Biochemist: The site on this bacterial DUF1330 domain-containing protein sets charged and polar helical side chains beside largely nonpolar strands. How does a 92-residue minibinder satisfy both kinds of chemistry?

The target sequence is MLFLYIENVNNLNMKKGYWNGQVFEIKNEEKWNNYLSKYTEIAKKHLENNTGNFVPIFAGQPMGKIQGANLMFAALVEFNSLQEALDCFKGEEYQSAFAELGENPEEAVIRNLSIFEGG

The starting binder is HRMLERLAALLESMRERVEERKEEIEEDEDLDEEEKEKKIERIDRAFRTMKNAFEAFLIFRERYGDTRPEKAEAYARFVYSIMQRQYNYVER

Predicted complex (target, then binder):
């Protein structure tokens, strides 16, 4: 009884976390490539281990511009929870990758990176 | 199928180009040892990035390719753009 109740409550309260990335311009290719090298290792590790985190549920390039800034590409990455998404962002592995963009990341890449809880 | 063949061909092309670039760098008499080491590190990093992106796509495709084929196709095109950018970076 209690085990089934706990399991059902956990299932009802499991909302996913998301990273939404939109890249508009790469200004420093070397810094971006250093970041991407570390990022792709993190992402591959999560997929290999089937952790449920770092799952690219959307990634792609626009077919063309309808309105607004010229988007190079965007990605939506899923995590088991908002807390898992936050923990990954704050974690040592991702912060090591993020540091590759330098003290002023906007000098390396013009992008939006946002973290959301889904519904 | 067709995108997967393109990705694999690009990775093989990159492997060959990386070996050529390393030889060119090692034989360049205008570069000191520190400059050679830095250039080789750039090239190895670019190849590793390309390989990681390709392998992540293979895992994604195996797991989701049958149930979400349109997402696998979009991801393959995205991975191709990453890989092409790394190839062009090594050419510099």

Structural biologist: It lays its second and third helices across the site. All the structures and binding outcomes here are computed predictions, not measurements. Each mutant is compared with the template, meaning the best design so far.

Biochemist: What does Arg45Val do in the binder's second helix?

Structural biologist: Predicted affinity is higher. Arginine hydrogen-bonds to target Asn34 and lies against Ser37, whereas valine rests on target Asn33 and Asn34. Binder Asn52 gains hydrogen bonds to target Thr40 and the Ser37 backbone, though it stops packing against Lys44, and binder Arg48 loses its salt bridge to target Glu41. The smaller side chain may let the helix settle better. This mutant becomes the template.

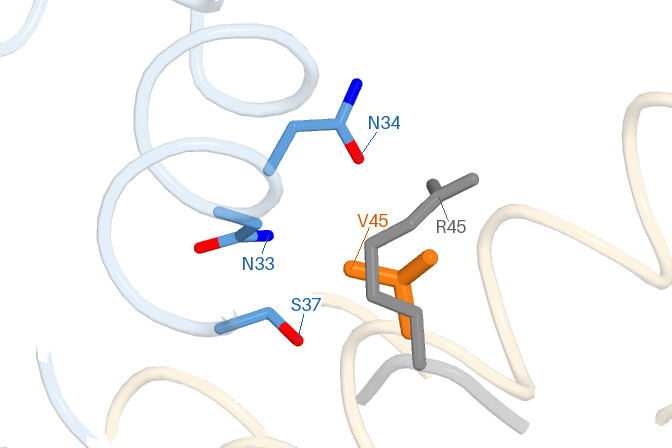
Arg45Val, with the old side chain in gray, the new one in orange and target Asn33, Asn34 and Ser37 in blue. Here and below, any dashes link polar atoms that lie close in one sampled model; the text follows the consensus of the predictions, so the two can differ.

Biochemist: And Ile82Pro, in the third helix?

Structural biologist: It underperforms in silico and is dropped. Isoleucine grazes target Leu36, while proline has no lasting contact. Binder Ser81 gains a hydrogen bond to target Gln61, but binder Asn52 loses its bond to the target Ser37 backbone. Proline lacks an amide hydrogen and probably disturbs the helix.

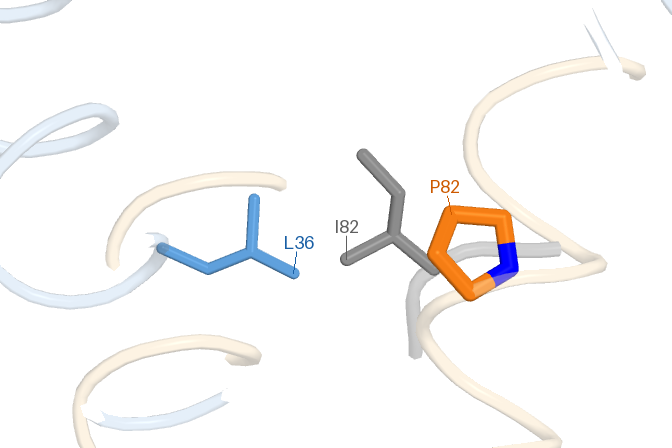
Ile82Pro beside target Leu36.

Biochemist: How does Arg42Gln/Gln86Met fare, with a swap in each of those helices?

Structural biologist: The pair is expected to enhance affinity and is carried forward. Position 42 stays against target Glu30, trading its salt bridge there for a hydrogen bond to target Asn34, and binder Lys38 takes up the pairing with Glu30. Met86 packs against target Asn33, where glutamine made a hydrogen bond. Neither swap can be credited separately.

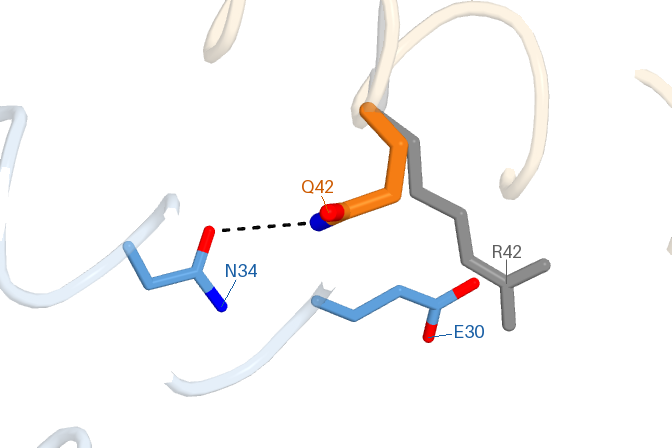
Arg42Gln with target Glu30 and Asn34.

Biochemist: What about Ile59Thr/Arg63Ser, further along the second helix?

Structural biologist: Predicted binding is weaker, so the template stands. Threonine meets target Leu47 and Glu48 as isoleucine does, but offers less nonpolar surface. Serine loses both arginine's hydrogen bond to the target Leu47 backbone and its contact with Asn50, probably for lack of reach. Either swap could be costly.

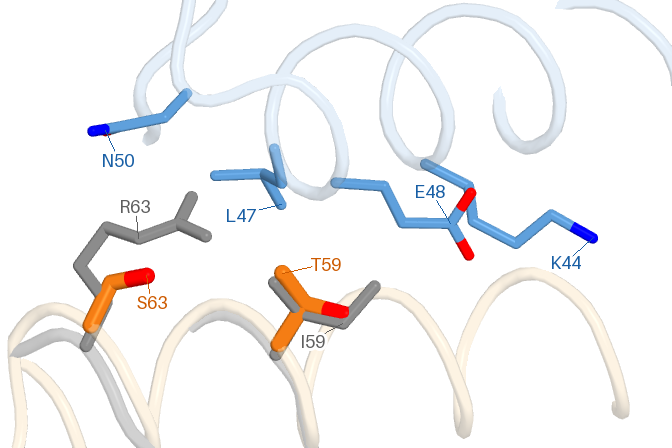
Ile59Thr/Arg63Ser with target Lys44, Leu47, Glu48 and Asn50.

Biochemist: What comes of Tyr75Leu/Ile82Leu in the third helix?

Structural biologist: This mutant outperforms the template in silico and replaces it. Like their predecessors, Leu75 sits on target Pro56 and Leu82 only brushes target Leu36. Nearby, binder Ser81 gains a hydrogen bond to target Gln61, and binder Phe78 regains its starting contact with target Gly60. Leucine favors helices, so the pair may seat this one better against the strands.

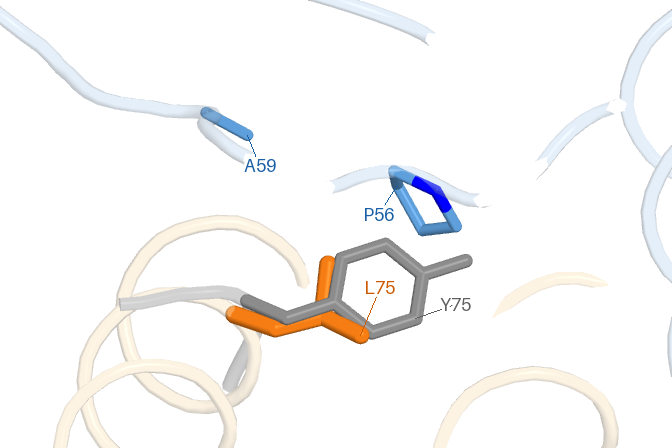
Tyr75Leu near target Pro56 and Ala59.

Biochemist: And Leu75Ile/Arg85Leu, in the same helix?

Structural biologist: Predicted affinity is much lower, and neither swap is kept. Ile75 retains target Pro56 and adds Ala59, while Leu85 loses arginine's faint touch on target Ile26. Those contacts don't explain so large a drop.

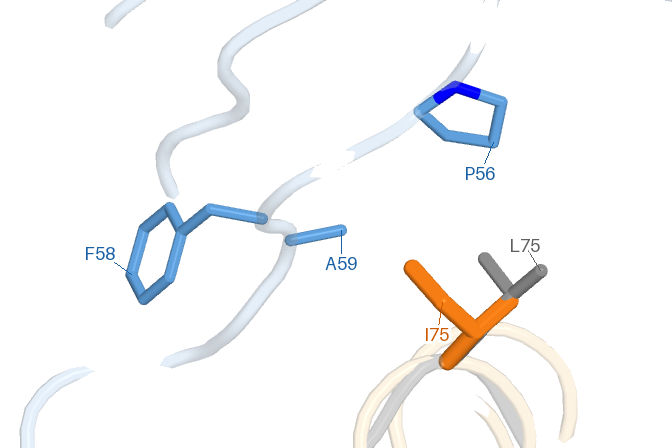
Leu75Ile with target Pro56, Phe58 and Ala59.

Biochemist: What does Tyr89His do, toward that helix's end?

Structural biologist: Predicted binding is about the same, so tyrosine stays. In the template it leans on target Glu29, and histidine hydrogen-bonds to that residue instead. The two interactions may be of similar worth.

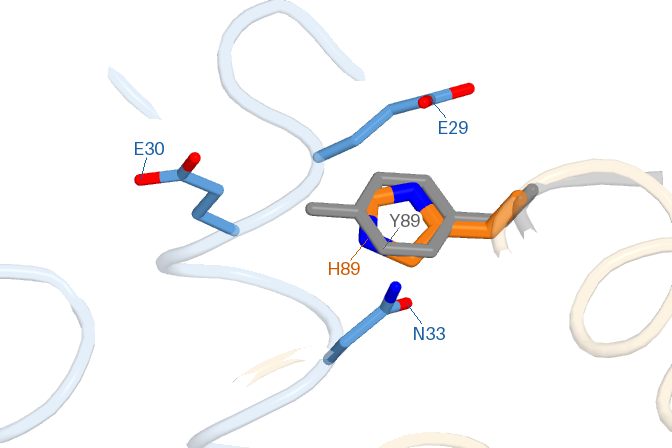
Tyr89His beside target Glu29, Glu30 and Asn33.

Biochemist: And Tyr89Arg?

Structural biologist: It is expected to leave affinity essentially unchanged, and the template holds. Arginine lies against target Glu29, as tyrosine does. Despite the opposite charges, no salt bridge appears.

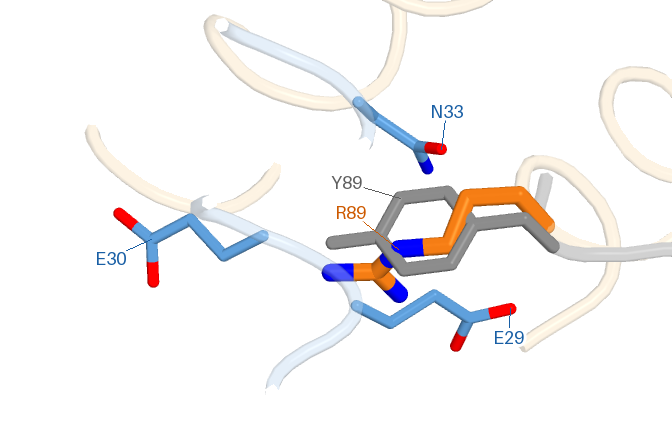
Tyr89Arg beside target Glu29, Glu30 and Asn33.

Biochemist: How about Ile59Leu/Arg92Gln?

Structural biologist: It performs about level with the template in silico and is not adopted. Leu59 keeps target Leu47 and Glu48 and adds Lys44, while binder Val45 picks up target Asn34 again. At the binder's tail, Gln92 gives up arginine's salt bridge and hardly reaches target Glu29. Gains and losses may cancel, or each may matter little.

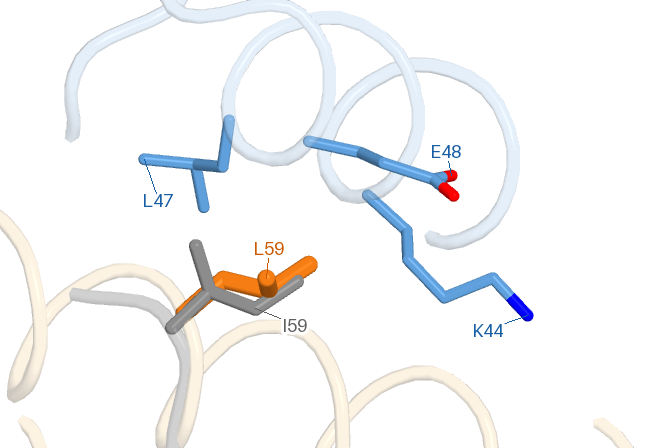
Ile59Leu with target Lys44, Leu47 and Glu48.

Biochemist: What happens with Arg63Ile/Arg85Phe?

Structural biologist: The pair is expected to reduce affinity, so both arginines stay. Phe85 packs against target Ile26 and Trp32, where arginine only skims Ile26, and binder Met86 adds target Leu36. Ile63 keeps target Asn50, but its side chain cannot hydrogen-bond to the target Leu47 backbone. The added packing apparently fails to replace what the arginines provide.

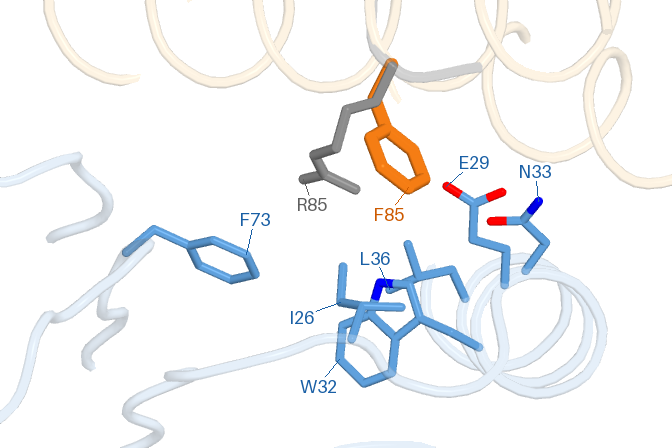
Arg85Phe among target Ile26, Trp32, Leu36 and Phe73.

Biochemist: And Val45Leu/Arg85Ile?

Structural biologist: Predicted binding is far weaker, and the mutant is set aside. Leu45 meets target Asn34 and Ser37 in place of Asn33, and Ile85 meets target Phe73 in place of Ile26. Binder Asn52 loses its bond to the target Ser37 backbone. That bond is also absent with Arg45, so longer side chains here may hinder it, though the swap at 85 could share the blame.

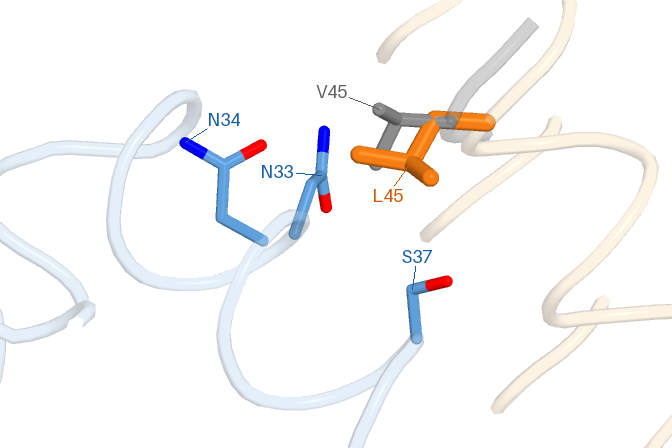
Val45Leu near target Asn33, Asn34 and Ser37.

Biochemist: What about Phe78Tyr/Arg85Leu, both in the third helix?

Structural biologist: It underperforms by a wide margin in silico, leaving the template as it is. Phenylalanine covers target Ala59, Gly60 and Phe73, whereas tyrosine loses Gly60, perhaps because its hydroxyl suits this nonpolar patch poorly. Leu85 again finds no stable partner. Both mutants carrying it fall steeply, so tyrosine may not be the main cause.

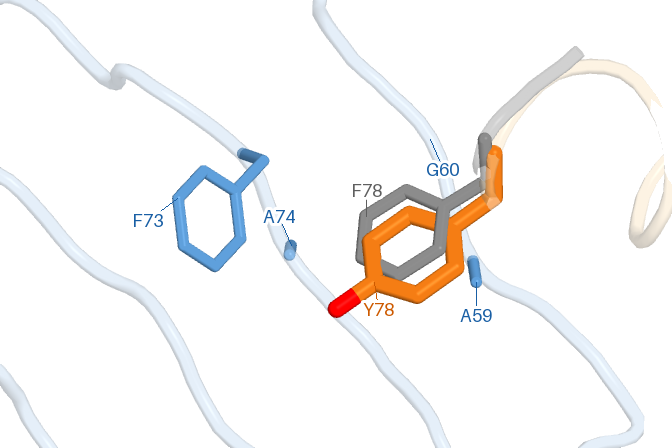
Phe78Tyr with target Ala59, Gly60, Phe73 and Ala74.

Biochemist: How does Tyr89Phe compare?

Structural biologist: Predicted affinity hardly moves, and tyrosine remains. Phenylalanine keeps the contact with target Glu29 and adds Glu30. Together with histidine and arginine, it suggests a tolerant position where the hydroxyl is dispensable.

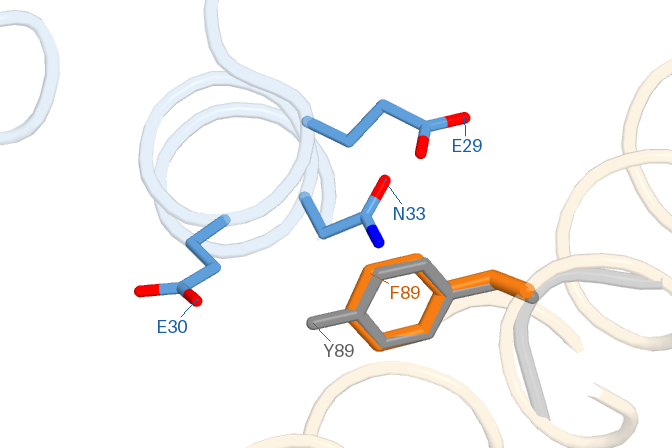
Tyr89Phe beside target Glu29, Glu30 and Asn33.

Biochemist: What is the effect of Glu55Lys/Arg85Gln?

Structural biologist: Predicted affinity is lower, so neither is retained. In the second helix, Glu55 forms a salt bridge with target Lys44. Lysine still touches that residue but brings a like charge, which plausibly repels it. Gln85 also loses the light contact with target Ile26, so the charge reversal isn't isolated.

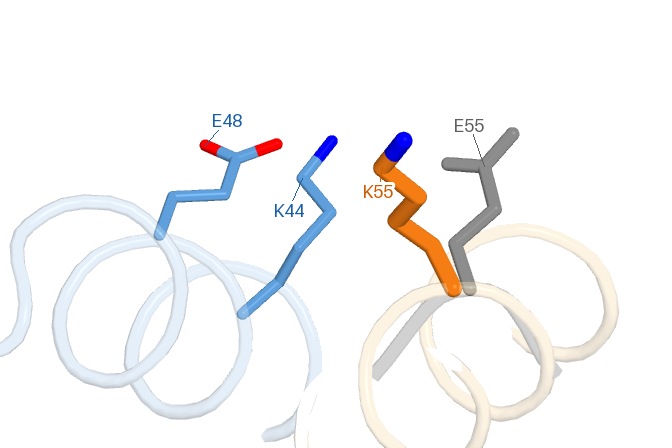
Glu55Lys near target Lys44 and Glu48.

Biochemist: And Tyr64His/Phe78Leu?

Structural biologist: That gives weaker predicted binding, and the template is unchanged. Late in the second helix, His64 loses tyrosine's contact with target Val55. Leu78 keeps target Ala59 but lets go of Gly60 and Phe73. Both smaller side chains seem to leave the strands less well covered.

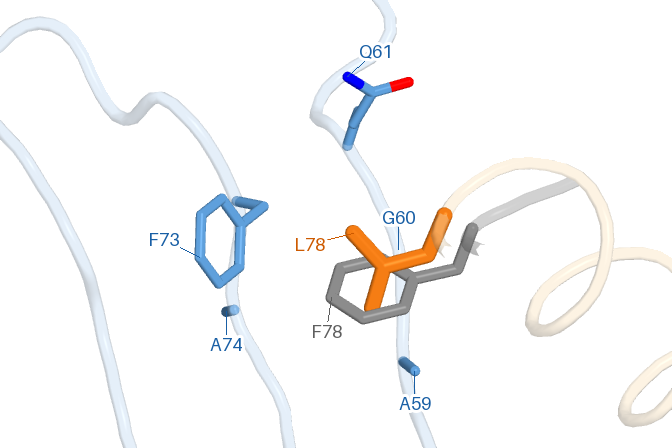
Phe78Leu with target Ala59, Gly60, Gln61, Phe73 and Ala74.

Biochemist: What does Ala53Gln/Met86Tyr do?

Structural biologist: It is expected to reduce affinity sharply and is discarded. In the second helix, Ala53 just grazes target Thr40, while glutamine packs and hydrogen-bonds there. Tyr86 keeps methionine's contact with target Asn33, adds a hydrogen bond to it and reaches Leu36. Binder Asn52 gains contact with target Lys44, yet binder Arg48, Thr49 and Asn52 all lose their hydrogen bonds to target Ser37. The added bulk may pry that network apart.

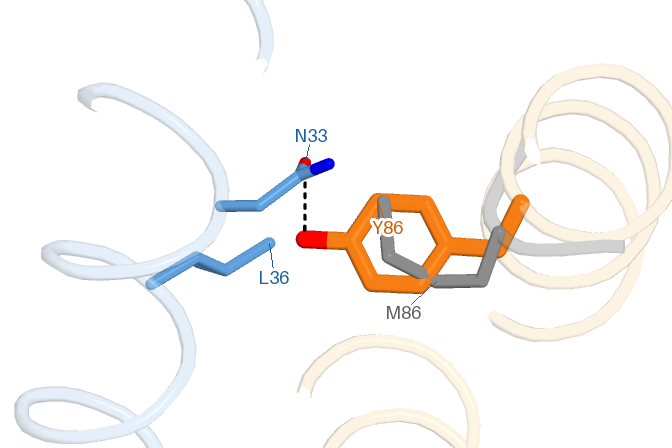
Met86Tyr beside target Asn33 and Leu36.

Biochemist: Which design is best overall?

Structural biologist: The template carrying Arg42Gln/Arg45Val/Tyr75Leu/Ile82Leu/Gln86Met. Its predicted binding is far stronger than the starting binder's, and its interface is modelled with confidence.

Its sequence is HRMLERLAALLESMRERVEERKEEIEEDEDLDEEEKEKKIEQIDVAFRTMKNAFEAFLIFRERYGDTRPEKAEALARFVYSLMQRMYNYVER

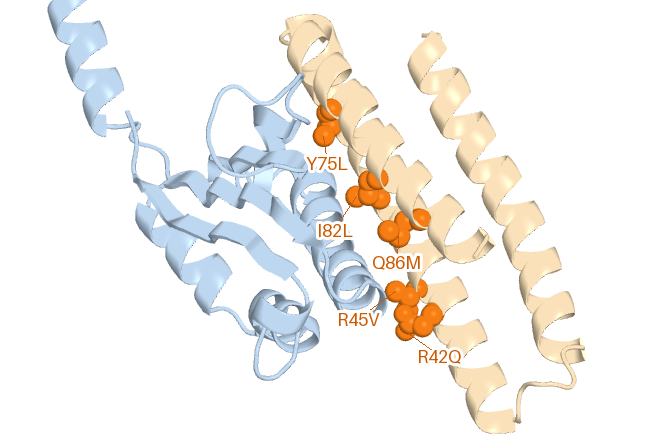
The final complex, with the target in pale blue, the binder in pale orange and side chains that differ from the start as orange spheres.

Biochemist: So what does this target want from a binder?

Structural biologist: Along the target's helices, the predictions favor a compact valine at binder position 45 and hydrogen bonds from Arg48, Thr49 and Asn52 to target Ser37. Binder Lys38 and Glu55 complement the charges of target Glu30 and Lys44, and the long binder Arg63 reaches the target Leu47 backbone beside an aliphatic residue at binder position 59. Over the strands, they favor nonpolar cover from binder Phe60, Tyr64, Leu75 and Phe78. Binder Gln42, Leu75, Leu82 and Met86 are supported only as members of pairs, and position 89 accepts several large side chains.

They disfavor proline at binder position 82 and, judging from paired swaps, extra bulk at 45, 53 or 86, a positive charge at 55, and smaller side chains at 63, 64 or 78. They also favor keeping Arg85 despite its scant contact: every mutant replacing it underperforms in silico, although none changes it alone.